Interface substitutions in a nanobody designed against RsfS

The starting design was a 114-residue nanobody modelled against the bacterial ribosomal silencing factor RsfS. All structures and changes in binding described here were computed, and none was checked by experiment. Residues are numbered sequentially along each chain, not by an antibody scheme.

Target sequence: MKTIDKAKLCLRVVGERKAISPVLLEIGKLSSITDYFLVASGNSSRQVQAIVRHVSTQLKNNGFRLYGIEGEQEGHWVLMDYGDVVIHIFYQPFREFYDIEGLWVEAPRIHPAAPEETESEQ

Starting nanobody: QVQLVETGGGLVQPGGSLRLSCTASGFIFSQRIMTWYRQAPGKQRELVAVIQSTGGRTNYTDSVRGRFTISRDNTKNMVYLQMNSLKPEDTAVYYCNVPPSESWGQGTQVTVSS

In silico complex, binder last:
């Protein structure tokens, strides 16, 4: 599977749990640390943890190796390291404070396809 | 395993300055955001400042903005907090952290009193 297809799968999987404002950043064009960041939010630490559990289950079922996970206990910022894709799930106020996307303002963004609306947008 | 060692705390009068240091190990320092938190007696630990991996972008909680400056030296695996115009309400144990890690050092005590 190409890395972009893996990244797009991750983007779809977070949307299945109504993650807020999910976005892919093409990091590999600017740095060798990874190829993609996926950034998304939940409305609460519990929703963050639920998104993380769903992502973990779905990616395991697709045979992707989880190299590390941090922050799951508090659910404020959870980092899931899948190697060439790194997933960041935030409780929304922490996403705004840390602004990790601001470090990568020049990275191209890929947003989810808009065939359906999420309840969190309205 | 993440290891963080904070130093530089002490007793200072209101209006004074301190420089805190944090030595970090157990992760690739130059690739990580670093933060300072503080915890006053009887309160929850609170975010104070953040610095991006390259050192170019920073953010601060409102109560310290303009008075505190976070910086880093990626060649030494160190993060710093320059604290100026200190106030009694800045009294706390200060911790550095590599978010979203839930590992903490012992912290360093800062006491601001006349």
């Amino acid at each position: 599977m190409k890395t972009i297809d893996k990244a797009k799968l991750c983007l779809r999987v977070v949307g299945e749990r109504k993650a807020i404002s999910p976005v892919l950043l093409e990091i590999g064009k600017l740095s060798s640390i990874t190829d993609y960041f996926l950034v998304a939010s939940g409305n609460s630490s519990r929703q963050v943890q639920a998104i993380v559990r769903h992502v973990s289950t779905q990616l395991k079922n697709n045979g992707f190796r989880l190299y590390g996970i941090e922050g799951e206990q508090e659910g404020h910022w959870v980092l899931m390291d899948y190697g060439d894709v790194v997933i960041h799930i935030f409780y929304q106020p922490f996403r705004e404070f840390y602004d990790i996307e601001g470090l990568w303002v020049e990275a191209p963004r890929i947003h989810p396809a808009a065939p359906e609306e999420t309840e969190s947008e309205q | 395993q993440v290891q963080l060692v904070e130093t530089g705390g002490g007793l200072v009068q209101p209006g004074g300055s301190l420089r805190l240091s944090c030595t970090a190990s157990g992760f690739i320092f130059s690739q990580r955001i670093m933060t300072w938190y503080r915890q006053a007696p009887g309160k929850q630990r609170e975010l104070v400042a953040v610095i991006q991996s390259t050192g170019g972008r920073t953010n601060y909680t409102d109560s310290v903005r303009g008075r505190f400056t976070i910086s880093r030296d990626n060649t030494k695996n160190m993060v710093y907090l320059q604290m100026n115009s200190l106030k009694p309400e800045d009294t706390a144990v200060y911790y550095c952290n590599v978010p979203p890690s839930e590992s903490w050092g012992q912290g360093t005590q800062v006491t601001v009193s006349s």

The nanobody's Leu47 and Val50 lay against target Phe97 and Tyr98, and its Tyr37 hydrogen-bonded to that tyrosine. In CDR3, Pro99 and Pro100 covered target Trp77, while Glu102 followed the target's Gly71 to Glu74 loop. Binder Arg32 and Arg57 formed salt bridges with target Glu70 and Asp99, respectively. Every substitution below was made in the nanobody, on the best design so far, called the parent.

The first mutant combined Arg32Phe, Thr54Arg, Arg57Leu and Pro100Ile, replacing both bridging arginines, a threonine without a steady partner, and the proline on target Glu70, Trp77 and Leu79. Predicted binding was greatly reduced. No reliable pose emerged, so the loss of the salt bridges was only a possible cause.

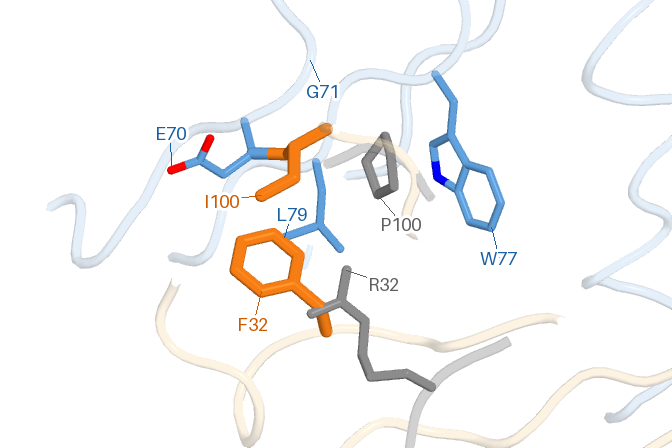
Pro100Ile and Arg32Phe near target Glu70, Gly71, Trp77 and Leu79, with old side chains gray, new ones orange and target residues blue. Dashes in these pictures mark polar contacts in a single prediction; a bond that most other predictions lack is treated as absent in the text.

Thr54Val and Gly55Asp changed two CDR2 residues that had no steady contact with the target. The pair was predicted to be beneficial, and this mutant became the parent. Val54 rested on target Leu103, Asp55 grazed it, and binder Glu102 gained a hydrogen bond to the backbone of target Gln73. Exchanging threonine's hydroxyl for a methyl probably suited the leucine, although neither substitution was tested alone.

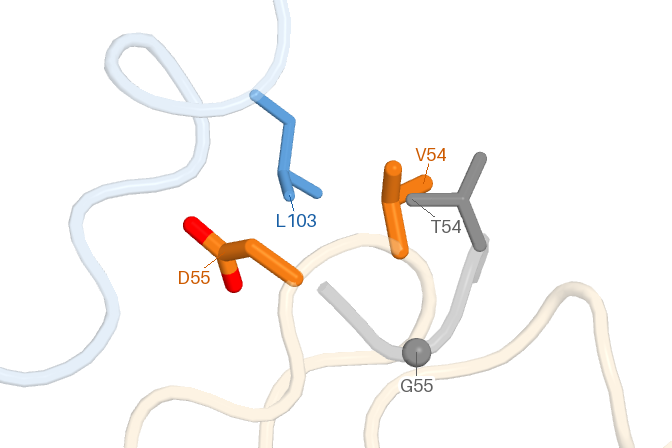
Thr54Val and Gly55Asp beside target Leu103.

Next came Arg32Asn, Val50Leu, Pro99Leu and Pro100Ser. In this parent Arg32 only brushed target Glu70, while the valine and prolines together covered target Trp77, Phe97 and Tyr98. The mutant was far less likely to bind, by the model, and could not be placed with confidence. Removing both prolines may have loosened CDR3 over the aromatic patch.

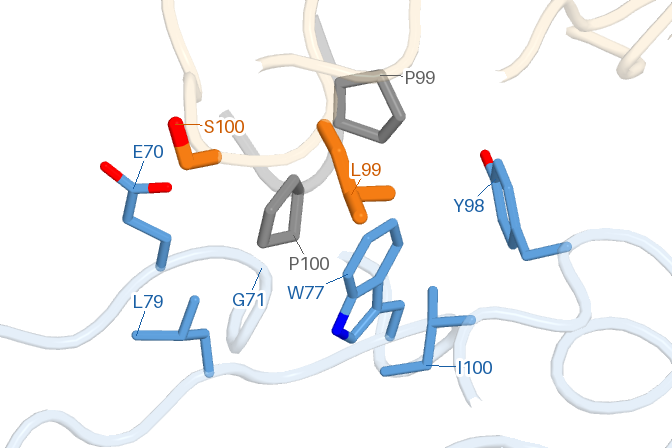
Pro100Ser and Pro99Leu with target Glu70, Trp77, Leu79 and Tyr98.

Gln52Arg was paired with Glu102Asp. Gln52 had touched target Leu103 and hydrogen-bonded to the target backbone at Tyr98, as Glu102 had at Gln73 and Glu74. The substitutions were predicted to weaken binding. Arg52 formed a salt bridge with target Asp99, but binder Arg57 lost its own, suggesting little net gain. Asp102 bonded to the backbone of target Gly71 instead, perhaps being too short for the glutamate's partners.

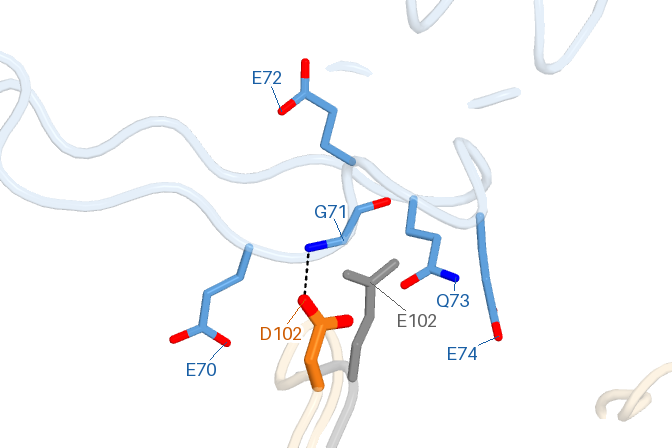
Glu102Asp along target Glu70 to Glu74.

Ile33Met, Gln52Ile and Glu102Arg replaced the same two hydrogen-bonding residues and an isoleucine lying on target Trp77 and Tyr98. Predicted binding fell sharply, and the pose was uncertain. Neither isoleucine nor arginine has a side chain that accepts hydrogen bonds, which may have contributed.

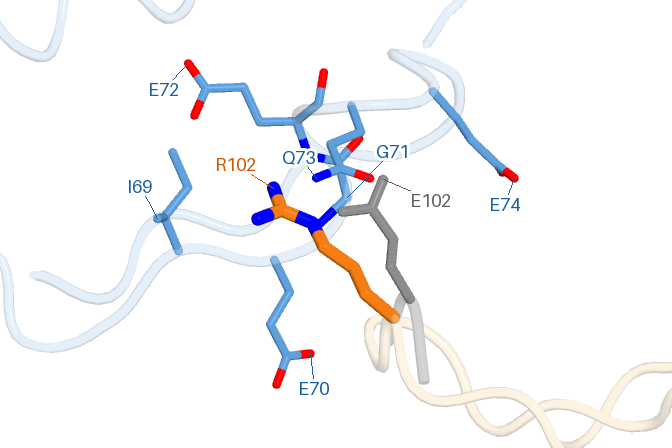
Glu102Arg along target Ile69 to Glu74.

Ile33Gln and Pro99Val altered two residues that both contacted target Trp77 and Tyr98. This mutant was expected to be a much weaker binder. There was no dependable pose to inspect, but a polar amide against the rings and a less constrained CDR3 were both plausible costs.

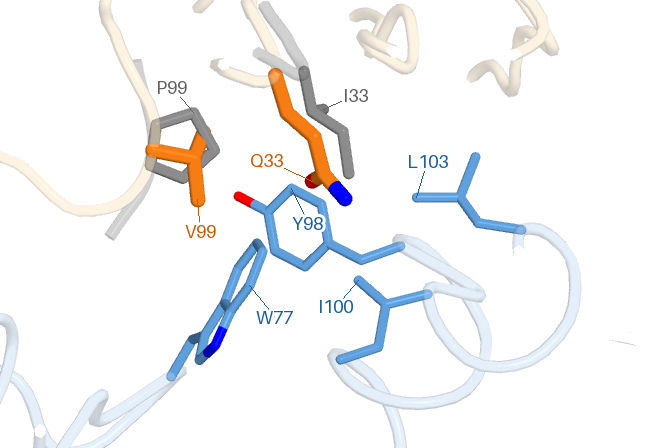
Ile33Gln and Pro99Val with target Trp77, Tyr98, Ile100 and Leu103.

Ile33Thr, Pro100Leu and Ser101Leu were tried together. Ile33 and Pro100 had shared target Trp77, while Ser101 only skimmed target Glu70. Predicted binding was reduced. Leu100 kept the proline's contacts, including a backbone hydrogen bond with target Gly71, and added target Val78, while Leu101 stayed peripheral. Thr33 retained target Tyr98 but not Trp77, so thinner packing there may have mattered.

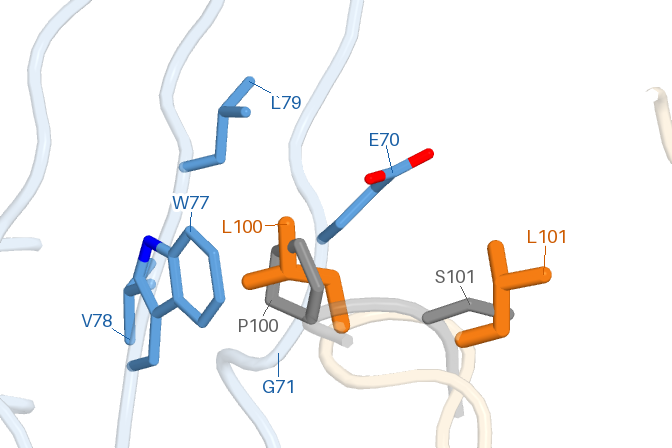
Pro100Leu and Ser101Leu with target Glu70, Gly71, Trp77, Val78 and Leu79.

In CDR2, Gln52Met and Ser53Arg replaced the glutamine bonded to the backbone of target Tyr98 and a serine at the edge of target Leu103. The pair was predicted to be deleterious and gave no trustworthy pose. Methionine could not reproduce the amide's hydrogen bond, and arginine may have been hard to accommodate.

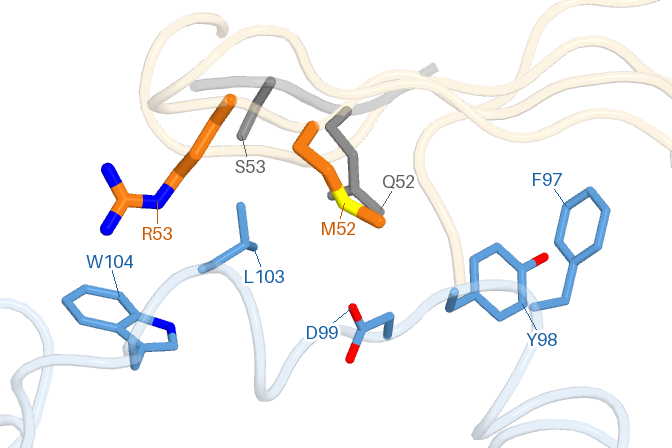
Gln52Met and Ser53Arg with target Phe97, Tyr98, Asp99 and Leu103.

Another mutant carried Ile33Leu, Asn59Trp and Pro100Val. Asn59 had leaned on target Phe97, and the other two on target Trp77. By the model, binding became much less likely. The complex was too uncertain to show why, though tryptophan's bulk or valine's branching close to the backbone could have disturbed the fit.

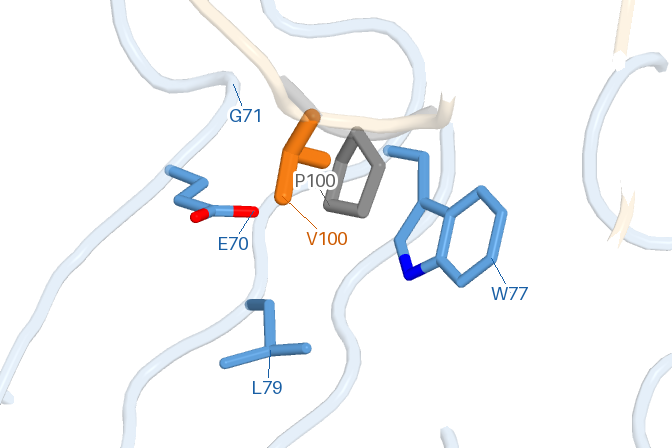
Pro100Val with target Glu70, Gly71, Trp77 and Leu79.

Asn59Asp and Ser101Ala changed the residue on target Phe97 and the one lightly touching target Glu70. They were predicted to weaken binding severely, leaving no well-defined pose. One possible reason was the new carboxylate, which would be costly to bury against a phenylalanine on an already acidic surface.

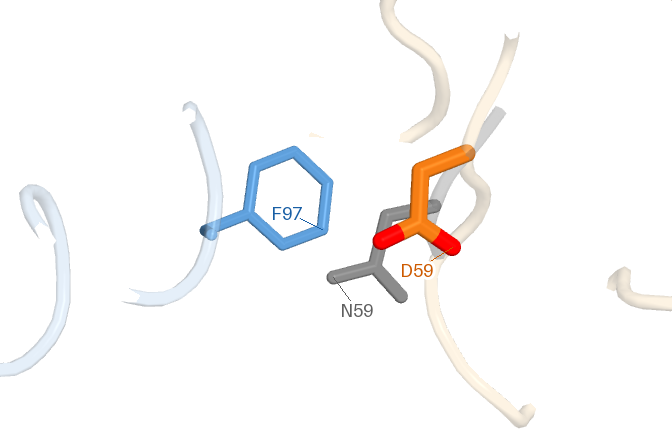
Asn59Asp beside target Phe97.

Pro100Met, Ser101Arg and Glu102Met rewrote the CDR3 stretch that held target Trp77, Leu79 and the Gly71 to Glu74 loop. A weaker binder was predicted. The pose shifted: Met100 only grazed target Glu74, Arg101 and Met102 had no steady partners, and binder Tyr37 lost its bond to target Tyr98. The original stretch had probably helped to hold the nanobody in register.

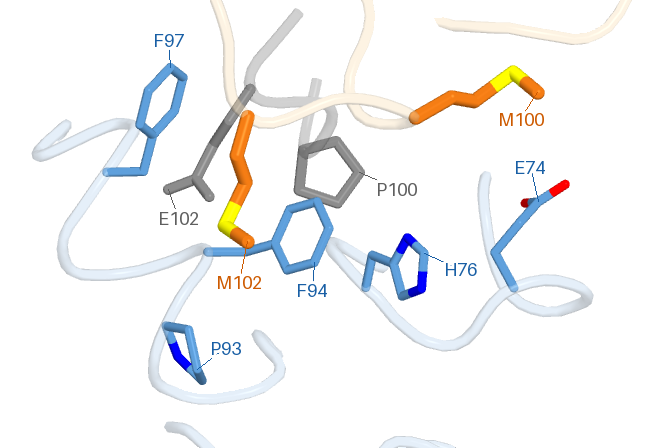
Pro100Met and Glu102Met with target Glu74, His76, Pro93, Phe94 and Phe97.

Gln52Glu, Asn59Lys, Pro100Ile and Ser101Leu replaced residues whose target partners included Tyr98, Phe97, Trp77 and, marginally, Glu70. Predicted binding was much reduced, and no pose was convincing. Charging the two neutral CDR2 amides may have been costly, as may the beta-branched residue at binder position 100.

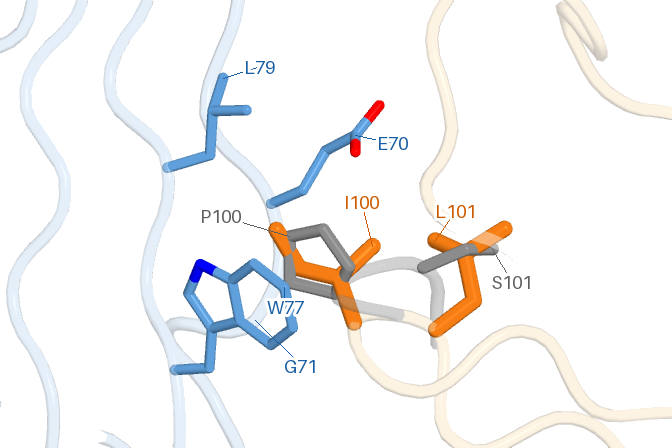
Pro100Ile and Ser101Leu with target Glu70, Gly71, Trp77 and Leu79.

Gln31Glu was then combined with Ile33Thr, Pro100Leu and Ser101Leu. Gln31 had no steady contact in the parent, Ile33 and Pro100 lay on target Trp77, and Ser101 skimmed target Glu70. Predicted binding was greatly improved, and all four substitutions passed into the new parent. Thr33 touched both target Trp77 and Tyr98, Leu100 preserved the proline's contacts, and Leu101 remained marginal. Binder Arg57 gained packing against target Leu103, and target Glu74 gained packing from binder Glu102 and a hydrogen bond from binder Trp104, although the binder's Tyr37 hydrogen bond was lost. The other three substitutions had together been deleterious in the same parent, so Gln31Glu made the difference in this background. Yet Glu31 had no steady partner, and its contacts did not explain the effect.

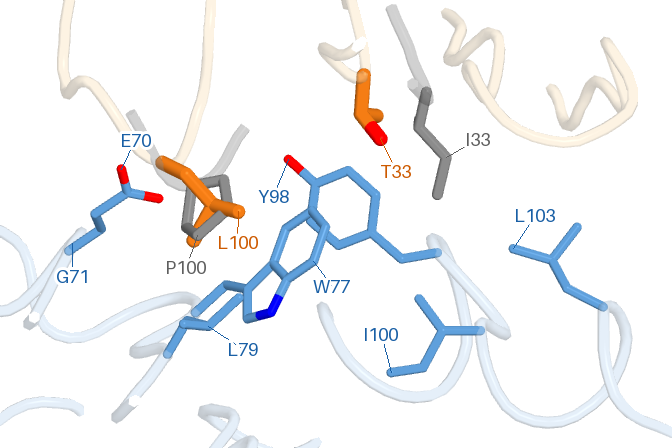
Pro100Leu and Ile33Thr with target Glu70, Gly71, Trp77, Leu79 and Tyr98.

Arg32Tyr, Asp55Gly and Arg57Trp followed. In this parent Arg32 formed a salt bridge with target Glu70, Asp55 brushed target Leu103, and Arg57 lay on that leucine while bonding to the backbone of target Gly102. The set was predicted to strengthen binding and was carried forward. Tyr32 met target Glu70 through both packing and a hydrogen bond, Gly55 made no steady contact, and Trp57 spread across target Tyr98, Asp99 and Leu103. Broader aromatic packing probably outweighed the lost salt bridge, but the contributions were not separated.

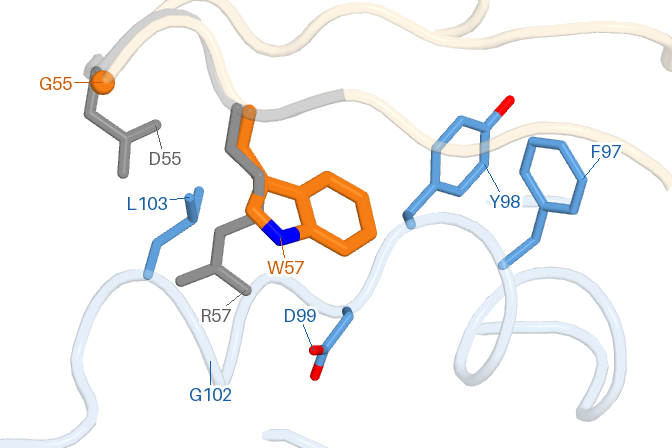
Arg57Trp and Asp55Gly with target Tyr98, Asp99, Gly102 and Leu103.

Val50Trp and Leu100Asn replaced the valine on target Phe97 and Tyr98 and the leucine on target Glu70, Trp77 and Leu79. The combination was predicted to be strongly deleterious. The nanobody adopted a different pose, with Trp50 on target Trp77, Ile100 and Leu103, and Asn100 hydrogen-bonding to target His76 and Trp77. Tryptophan was probably too large for the valine's space, and asparagine too polar for the leucine's.

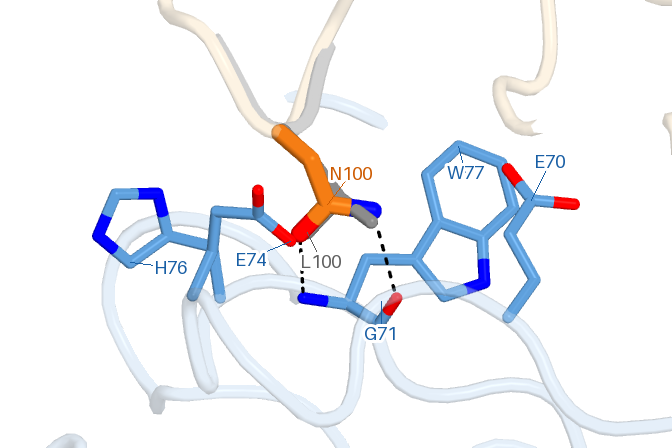
Leu100Asn with target Glu70, Gly71, Glu74, His76 and Trp77.

Tyr32Arg, Trp57Arg and Glu102Asp restored arginines in place of the aromatics on target Glu70 and Tyr98, and shortened the glutamate on target Gln73 and Glu74. The result was expected to bind far more weakly. Arg32 regained its salt bridge, but Arg57 touched only target Leu103. Asp102 lacked the glutamate's bonds to the target backbone, and binder Trp104 lost its bond to target Glu74. Reduced packing and a looser hold on the loop may both have contributed.

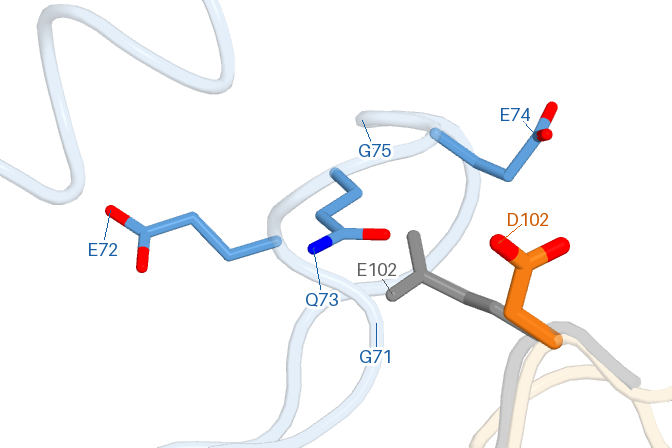
Glu102Asp along target Gly71 to Gly75.

The best design overall was the last parent, carrying Gln31Glu, Arg32Tyr, Ile33Thr, Thr54Val, Arg57Trp, Pro100Leu and Ser101Leu, with position 55 back at glycine. It was predicted to bind far better than the starting nanobody, with a confidently modelled interface.

Final nanobody: QVQLVETGGGLVQPGGSLRLSCTASGFIFSEYTMTWYRQAPGKQRELVAVIQSVGGWTNYTDSVRGRFTISRDNTKNMVYLQMNSLKPEDTAVYYCNVPLLESWGQGTQVTVSS

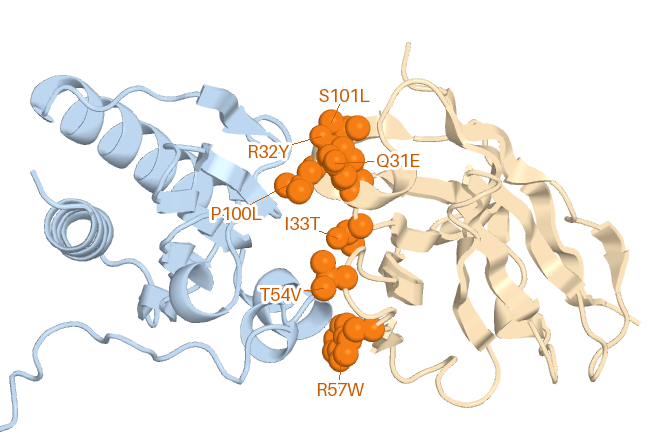
The final complex, with the target pale blue, the nanobody pale orange and side chains that differ from the start as orange spheres.

The predictions favored a binder that covered the target's hydrophobic patch of Trp77, Leu79, Phe97, Tyr98 and Leu103. On the nanobody, this meant small or aliphatic side chains at Thr33, Thr35, Leu47, Val50 and Pro99, leucine or proline at 100, and aromatics at Tyr32 and Trp57. They also favored hydrogen bonds to the target backbone, made by the neutral amides of binder Gln52 and Asn59, the main chain at 100, and Glu102 despite its like charge with target Glu74. Binder Glu31 was favored alongside Thr33, Leu100 and Leu101, for no evident structural reason.

The predictions argued against enlarging binder Val50, replacing Gln52, Asn59, Pro99 or Glu102, or putting polar or beta-branched residues at 100, although each of these was tried only with other substitutions. Despite the acidic site, every mutant that introduced arginine or lysine had reduced predicted binding, suggesting that close packing and backbone hydrogen bonds mattered more than added positive charge.